User: The target is a polymerase nucleotidyl transferase domain-containing protein from Methanothrix.

Target sequence: MQFLAEPSWKKRVLGVLLYGSWARGDAGPDSDIDLCLVAPVAEDRAGLWREFVSHLRSEKYDLRIFEILPLYIKMAVIEEGSVLWSRDILELYEYFYPFRREWDDQKHRHTLSAGEVKELISAARRTRAGGGP

Starting antibody Fv, numbered sequentially along each chain: VH: QVQLVQSGAEVKKPGSSVKVSCKASGYNFAVKKTHWVRQAPGQGLEWMGEISAFNGETDYNQRFKGRVTITADESTSTAYMELSSLRSEDTAVYYCARFKGPQVAILDIWGQGTLVTVSS VL: DIVMTQTPLSLSVTPGQPASISCRSSQSLVLPSGVSLLHWYLQKPGQSPQLLIYEASTRFSGVPDRFSGSGSGTDFTLKISRVEAEDVGVYYCMQTLQSPWTFGQGTKLEIK

Predicted structure:
Amino acid sequence: MQFLAEPSWKKRVLGVLLYGSWARGDAGPDSDIDLCLVAPVAEDRAGLWREFVSHLRSEKYDLRIFEILPLYIKMAVIEEGSVLWSRDILELYEYFYPFRREWDDQKHRHTLSAGEVKELISAARRTRAGGGP
Amino acid sequence: QVQLVQSGAEVKKPGSSVKVSCKASGYNFAVKKTHWVRQAPGQGLEWMGEISAFNGETDYNQRFKGRVTITADESTSTAYMELSSLRSEDTAVYYCARFKGPQVAILDIWGQGTLVTVSS
Amino acid sequence: DIVMTQTPLSLSVTPGQPASISCRSSQSLVLPSGVSLLHWYLQKPGQSPQLLIYEASTRFSGVPDRFSGSGSGTDFTLKISRVEAEDVGVYYCMQTLQSPWTFGQGTKLEIK
Repeated sequence: MQFLAEPSWKKRVLGVLLYGSWARGDAGPDSDIDLCLVAPVAEDRAGLWREFVSHLRSEKYDLRIFEILPLYIKMAVIEEGSVLWSRDILELYEYFYPFRREWDDQKHRHTLSAGEVKELISAARRTRAGGGP
Repeated sequence: QVQLVQSGAEVKKPGSSVKVSCKASGYNFAVKKTHWVRQAPGQGLEWMGEISAFNGETDYNQRFKGRVTITADESTSTAYMELSSLRSEDTAVYYCARFKGPQVAILDIWGQGTLVTVSS
Repeated sequence: DIVMTQTPLSLSVTPGQPASISCRSSQSLVLPSGVSLLHWYLQKPGQSPQLLIYEASTRFSGVPDRFSGSGSGTDFTLKISRVEAEDVGVYYCMQTLQSPWTFGQGTKLEIK
């Protein structure tokens, strides 16, 4: 991750998080390593995704772009993720806070039914199965 | 089971050093930060510093400038805090704690504490 | 350093009665988003500290709803609506806005 310290990367990348089973500590030997790239001001996220992937030394990595994820997947990254790198940790915290607030507002206004939760999860799996940005 | 287990109590003489260990289990130590907090007998809590096991980066309370060194060993999932040039006022219980993450800026799991007594 | 000042330093409460603990910071703990980086811990006798409230008002998982936090900026309050015997210990506020992280002096809660 040392390349992230370079100015061109610092401009475009706010943070890199590990999430999923590796972040929880329950990953098996064959588990994918789920990474999430946080890039709120990047102009070309697909290009950024390809550049980032070119620095990864293993095909076990599954890289997602935070900004294109549905809110409930964003919240999974926020709540269970571990920050591997950030250009500014308080800036990252600030960026995440509105999503946390929006999610809490949705829960406060109404309780999702089991069916609604299943549908949200199914939609997220379809989006993830599409791969990168 | 997520837990932090610290080394046992120590008695030290003024001017010496102490190194307290903090072994993590039940989570991925390599991607979490570990903090150190101390508490003198009958006193409040004092933050000493932190380490990221991922990249070895540290941040220290300047009150301990030059006397505290925090390290981590990923292979053993263990963090260490070393305090040098000990004084009688360094007598305290030393805690390690896990930083949940900047998404929720809290210390959620604490070790049991290690009493360090500094006396002649 | 951000100085955290708690009042009272000691509190003796009849079981079932409310308790209120104040925490004041020497500078604002509010981020541009409006969140305050102020947290409350309880240290029960002979135990390590445990988190009660984070970001001024959010209860940590498993914390009873008789605990509530309020305030923003520099003035914060922890309230216990009905004190129980298990609530005995020392309560600390802590800020995580800037290094070094700092704690209040603590408020010892005892049962009458």

Model: All structures and binding effects here are computed predictions, not measurements.

User: What would you expect L:L31→N, in the light chain's CDR-L1, to do to binding?

Model: Probably weaken it greatly, so the parent sequence stays. The leucine rests against Y93 and E94 on a target helix, whereas the asparagine variant cannot be placed reliably on the target. A polar amide is presumably a poor substitute for a nonpolar surface beside the tyrosine ring.

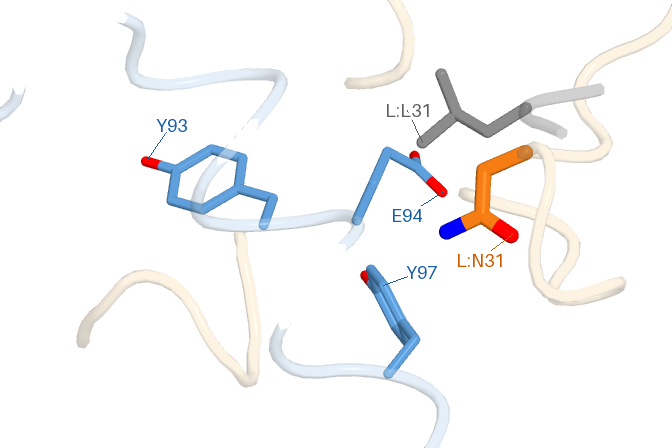
L:L31→N, with the old side chain in gray, the new one in orange, and target Y93, E94 and Y97 in blue. Each close-up shows one of several predicted models, with close polar atoms joined by dashes; the discussion ignores those that don't recur across predictions.

User: Is the H:V104→L variant, in the heavy chain's CDR-H3, a poorer binder than the parent sequence?

Model: No, it is predicted to bind better, and the replacement is kept. Valine and leucine both only graze target Y93 and R100, so the contacts do not explain the gain.

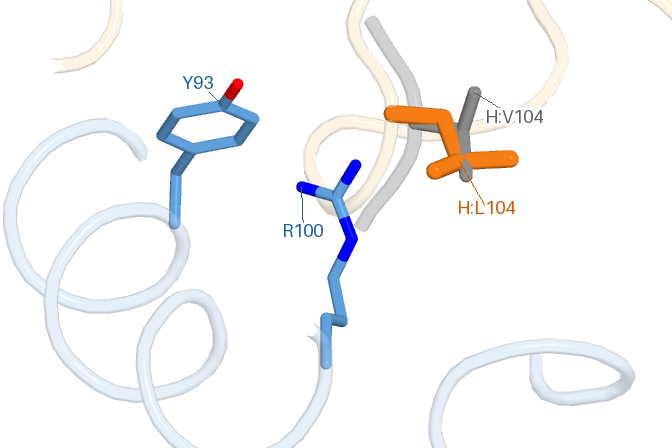
H:V104→L beside target Y93 and R100.

User: Does L:E55→D, in CDR-L2, enhance affinity?

Model: No, predicted affinity is diminished, so glutamate stays. It forms a hydrogen bond with target Y93 and a salt bridge with R100, while the aspartate variant has no dependable modelled placement. Aspartate keeps the charge but is a methylene shorter, which suggests that reach matters here.

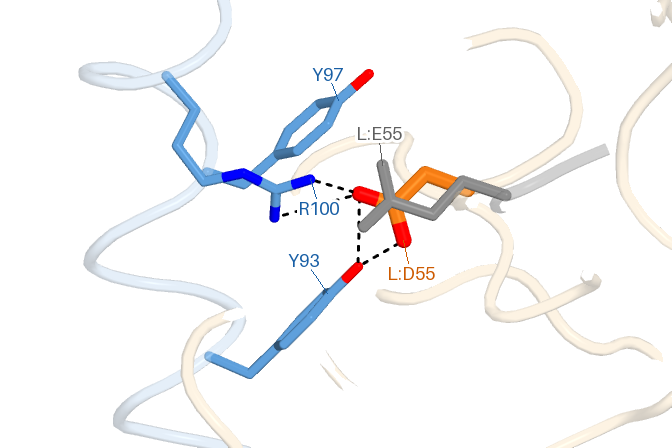
L:E55→D with target Y93, Y97 and R100.

User: Is H:S52→F, in CDR-H2, expected to increase affinity?

Model: Yes, an increase is expected, and this variant becomes the parent sequence. Serine makes no lasting contact, whereas phenylalanine lies against L84 on a target strand. The ring probably extends the hydrophobic cover that H:V31 and H:F54 already give that leucine.

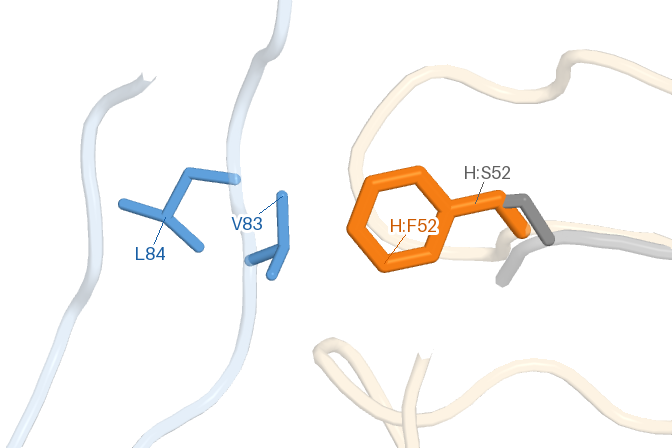
H:S52→F near target V83 and L84.

User: Does H:P102→V, in CDR-H3, help or hurt?

Model: Neither, in the predictions, so proline stays. Proline contacts target V83 and I89; valine keeps V83 but meets I78 and F96 in place of I89. One compact nonpolar residue seems to serve this hydrophobic patch about as well as the other.

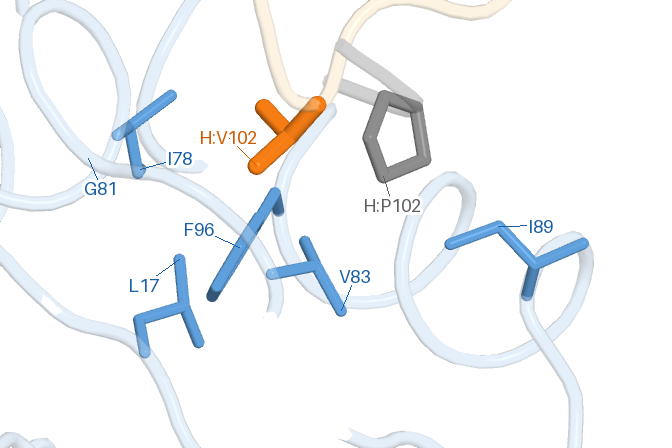
H:P102→V among target I78, V83, I89 and F96.

User: If the H:F54→S variant, in CDR-H2, were built, would it beat the parent sequence?

Model: Probably not; it is predicted to fall short, and phenylalanine is retained. The ring leans on target L84, while serine finds no consistent partner. The neighbouring H:F52 apparently cannot make up for that lost hydrophobic contact.

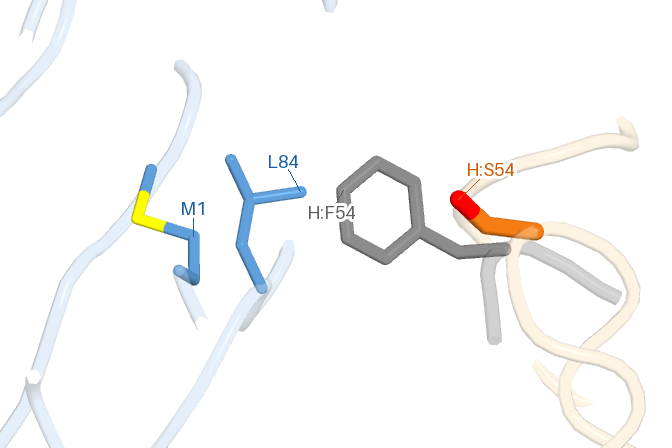
H:F54→S with target M1 and L84.

User: What, if anything, would L:S33→R in CDR-L1 do to binding strength?

Model: Probably nothing, by the predictions, so serine stays. Serine hydrogen-bonds to target E94 through both backbone and side chain, and touches Y97. Arginine keeps the backbone bond but exchanges the rest for packing against target E94 and P98. Despite the opposite charges, no salt bridge appears, and the trade seems even.

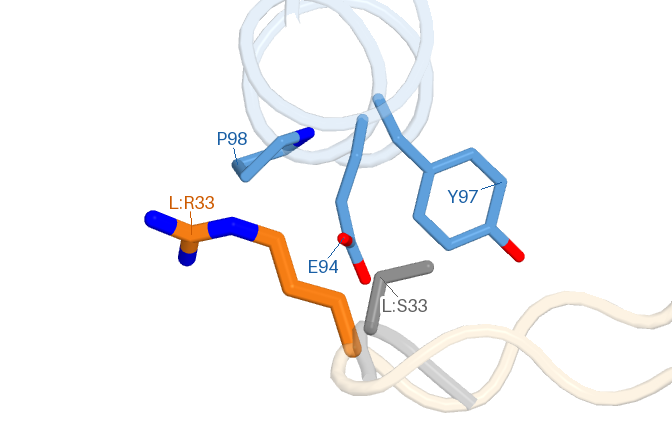
L:S33→R beside target E94, Y97 and P98.

User: Does H:F99→Y, in CDR-H3, make a poorer binder?

Model: No, a predicted equivalent, and the parent sequence is unchanged. Phenylalanine has no stable contact with the target, and tyrosine merely brushes target I89. The added hydroxyl finds no hydrogen-bond partner across the interface, which may be why it matters so little.

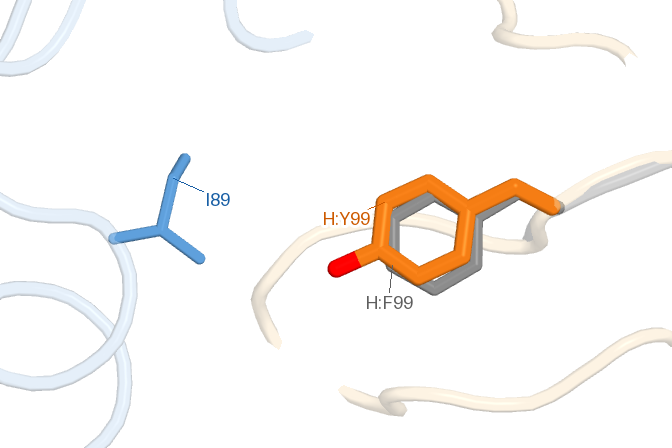
H:F99→Y near target I89.

User: Does the H:N28→V variant, in CDR-H1, show enhanced affinity?

Model: No, its computed affinity is diminished, so asparagine remains. The amide hydrogen-bonds to the backbone of target W22. Valine's side chain cannot make that bond and only skims target W22 and G25, likely too little compensation.

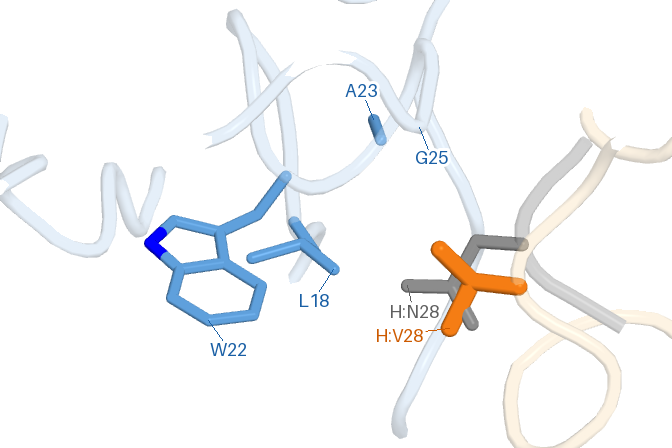
H:N28→V with target L18, W22, A23 and G25.

User: Back in CDR-H3, is H:F99→L expected to increase affinity?

Model: No; no change is expected, and phenylalanine stays. Neither residue engages the target steadily. Together with the tyrosine variant, this suggests that the position tolerates various bulky side chains and contributes little directly.

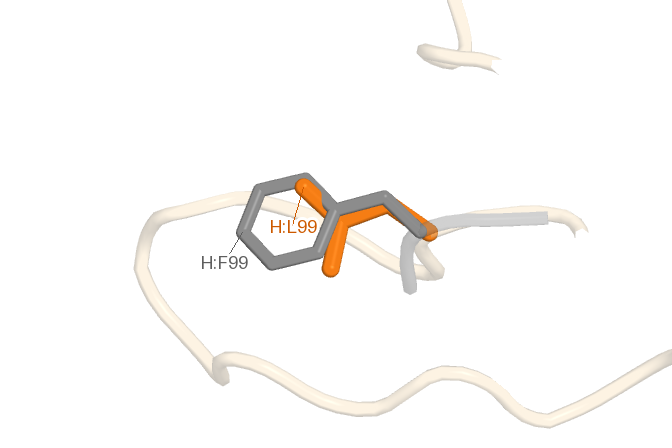
H:F99→L, with no target residue close enough to be drawn.

User: Does H:Q103→G, in the same loop, help or hurt?

Model: It helps predicted binding and joins the parent sequence. Glutamine lies against target I78 and hydrogen-bonds to that residue's backbone, while its own backbone bonds to target R100. Glycine keeps only the R100 bond. Elsewhere, L:L31 loses contact with target E94, and L:V35 with target Y93.

These losses do not explain an improvement. Glycine might let the loop adopt a less strained shape, or avoid the cost of burying an amide among nonpolar residues, but both ideas are conjecture.

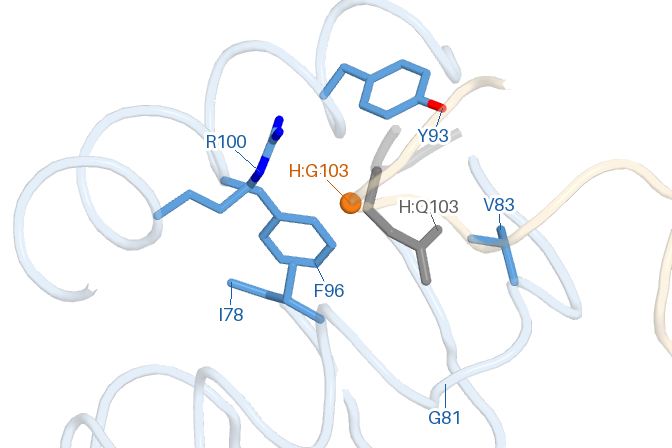
H:Q103→G among target I78, G81, V83, Y93, F96 and R100.

User: Would an H:G103→L variant outdo this parent sequence?

Model: Probably not; its modelled binding is weaker, so glycine stays. Leucine reaches target I78, L92, Y93 and F96, and L:L31 regains target E94. However, the backbone bond to target R100 disappears, as do the contacts of H:P102 with target F96 and L:P32 with target E94.

Since glycine outperforms both glutamine and leucine, bulk here may interfere with how the loop sits, even when the side chain makes contacts of its own.

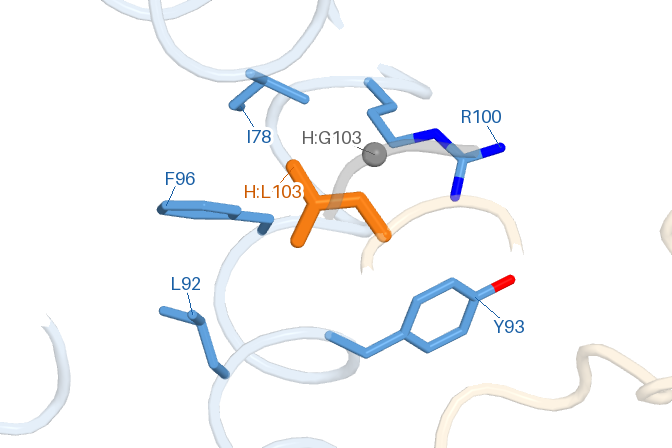
H:G103→L with target I78, L92, Y93, F96 and R100.

User: What would you expect from H:A105→L, further along CDR-H3?

Model: Stronger binding is predicted, and the replacement is carried forward. Both residues contact target Y93, but leucine probably covers more of the ring. The surroundings shift too: H:P102 gains target L92, L:L31 recovers target E94, and L:V35 recovers target Y93. Meanwhile H:K32 loses a hydrogen bond to target S82, and L:P32 eases away from target E94. The benefit may therefore come partly from a resettling of the wider interface.

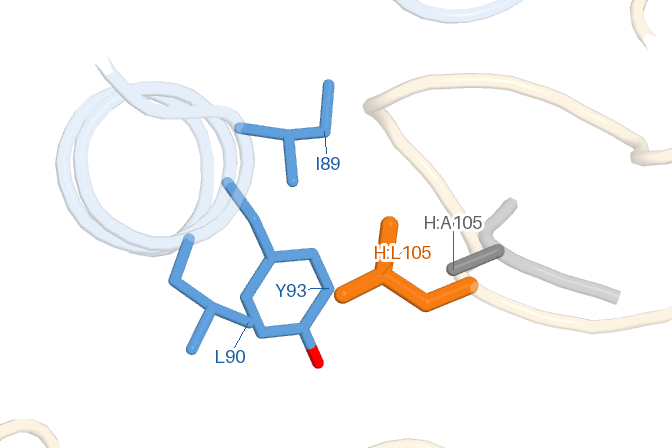
H:A105→L beside target I89, L90 and Y93.

User: Is the L:P32→S variant, in CDR-L1, a poorer binder than the parent sequence?

Model: No, it is computed to be equivalent, and proline is kept. Proline has only glancing contact with target E94, whereas serine hydrogen-bonds to it through backbone and side chain. Those bonds may do little more than replace bonds to water, or be offset by the loss of proline's rigidity.

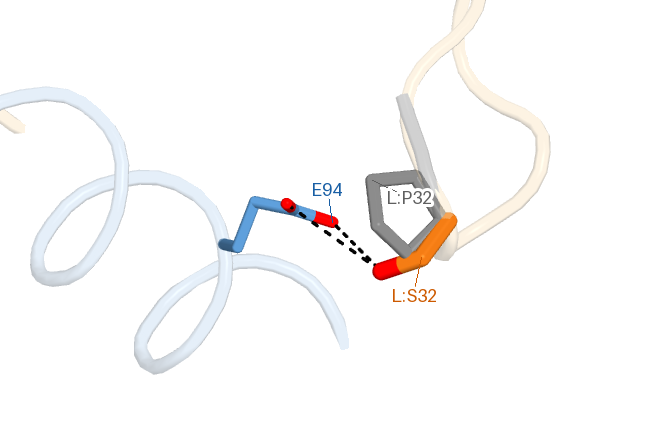
L:P32→S beside target E94.

User: Which design comes out best overall?

Model: The one carrying H:S52→F, H:Q103→G, H:V104→L and H:A105→L. It is predicted to bind far better than the start, and its interface is modelled with confidence.

Its sequence: VH: QVQLVQSGAEVKKPGSSVKVSCKASGYNFAVKKTHWVRQAPGQGLEWMGEIFAFNGETDYNQRFKGRVTITADESTSTAYMELSSLRSEDTAVYYCARFKGPGLLILDIWGQGTLVTVSS VL: DIVMTQTPLSLSVTPGQPASISCRSSQSLVLPSGVSLLHWYLQKPGQSPQLLIYEASTRFSGVPDRFSGSGSGTDFTLKISRVEAEDVGVYYCMQTLQSPWTFGQGTKLEIK

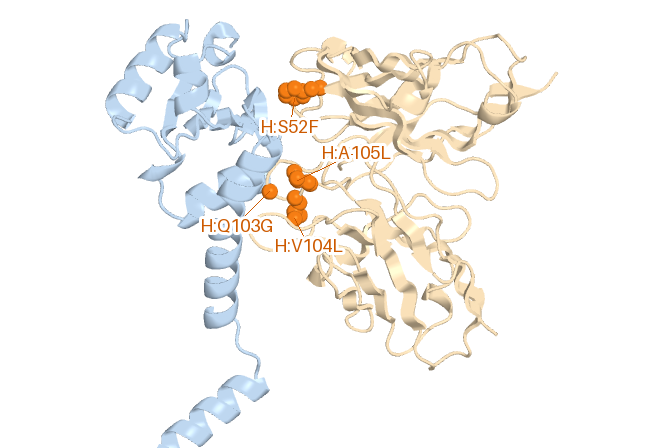
The whole final complex, with the target in pale blue, the binder in pale orange, and side chains that differ from the start as orange spheres.

User: What does this target want from a binder?

Model: The predictions favor hydrophobic cover around target L84 and Y93, supported by well-placed polar groups. On the target's strands, L84 takes H:V31 and the aromatic rings of H:F52 and H:F54. A compact nonpolar residue, proline or valine, suits H:102 beside target V83 and F96. On the helix, target Y93 is surrounded by the aliphatic side chains of H:L105, L:L31, L:V35 and L:L37.

The favored polar groups are the amide of H:N28 for the backbone of target W22, and the full-length glutamate at L:55 for target Y93 and R100. Backbone hydrogen bonds link L:S33 to target E94 and H:G103 to target R100. Leucine is preferred to valine at H:104, for reasons the contacts leave open, while H:99, L:32 and L:33 tolerate the replacements tried without gaining.

The predictions argue against small polar residues at L:31, H:52 and H:54, a shorter acid at L:55, losing the hydrogen bond at H:28, and a bulky side chain at H:103, even one that touches more of the target.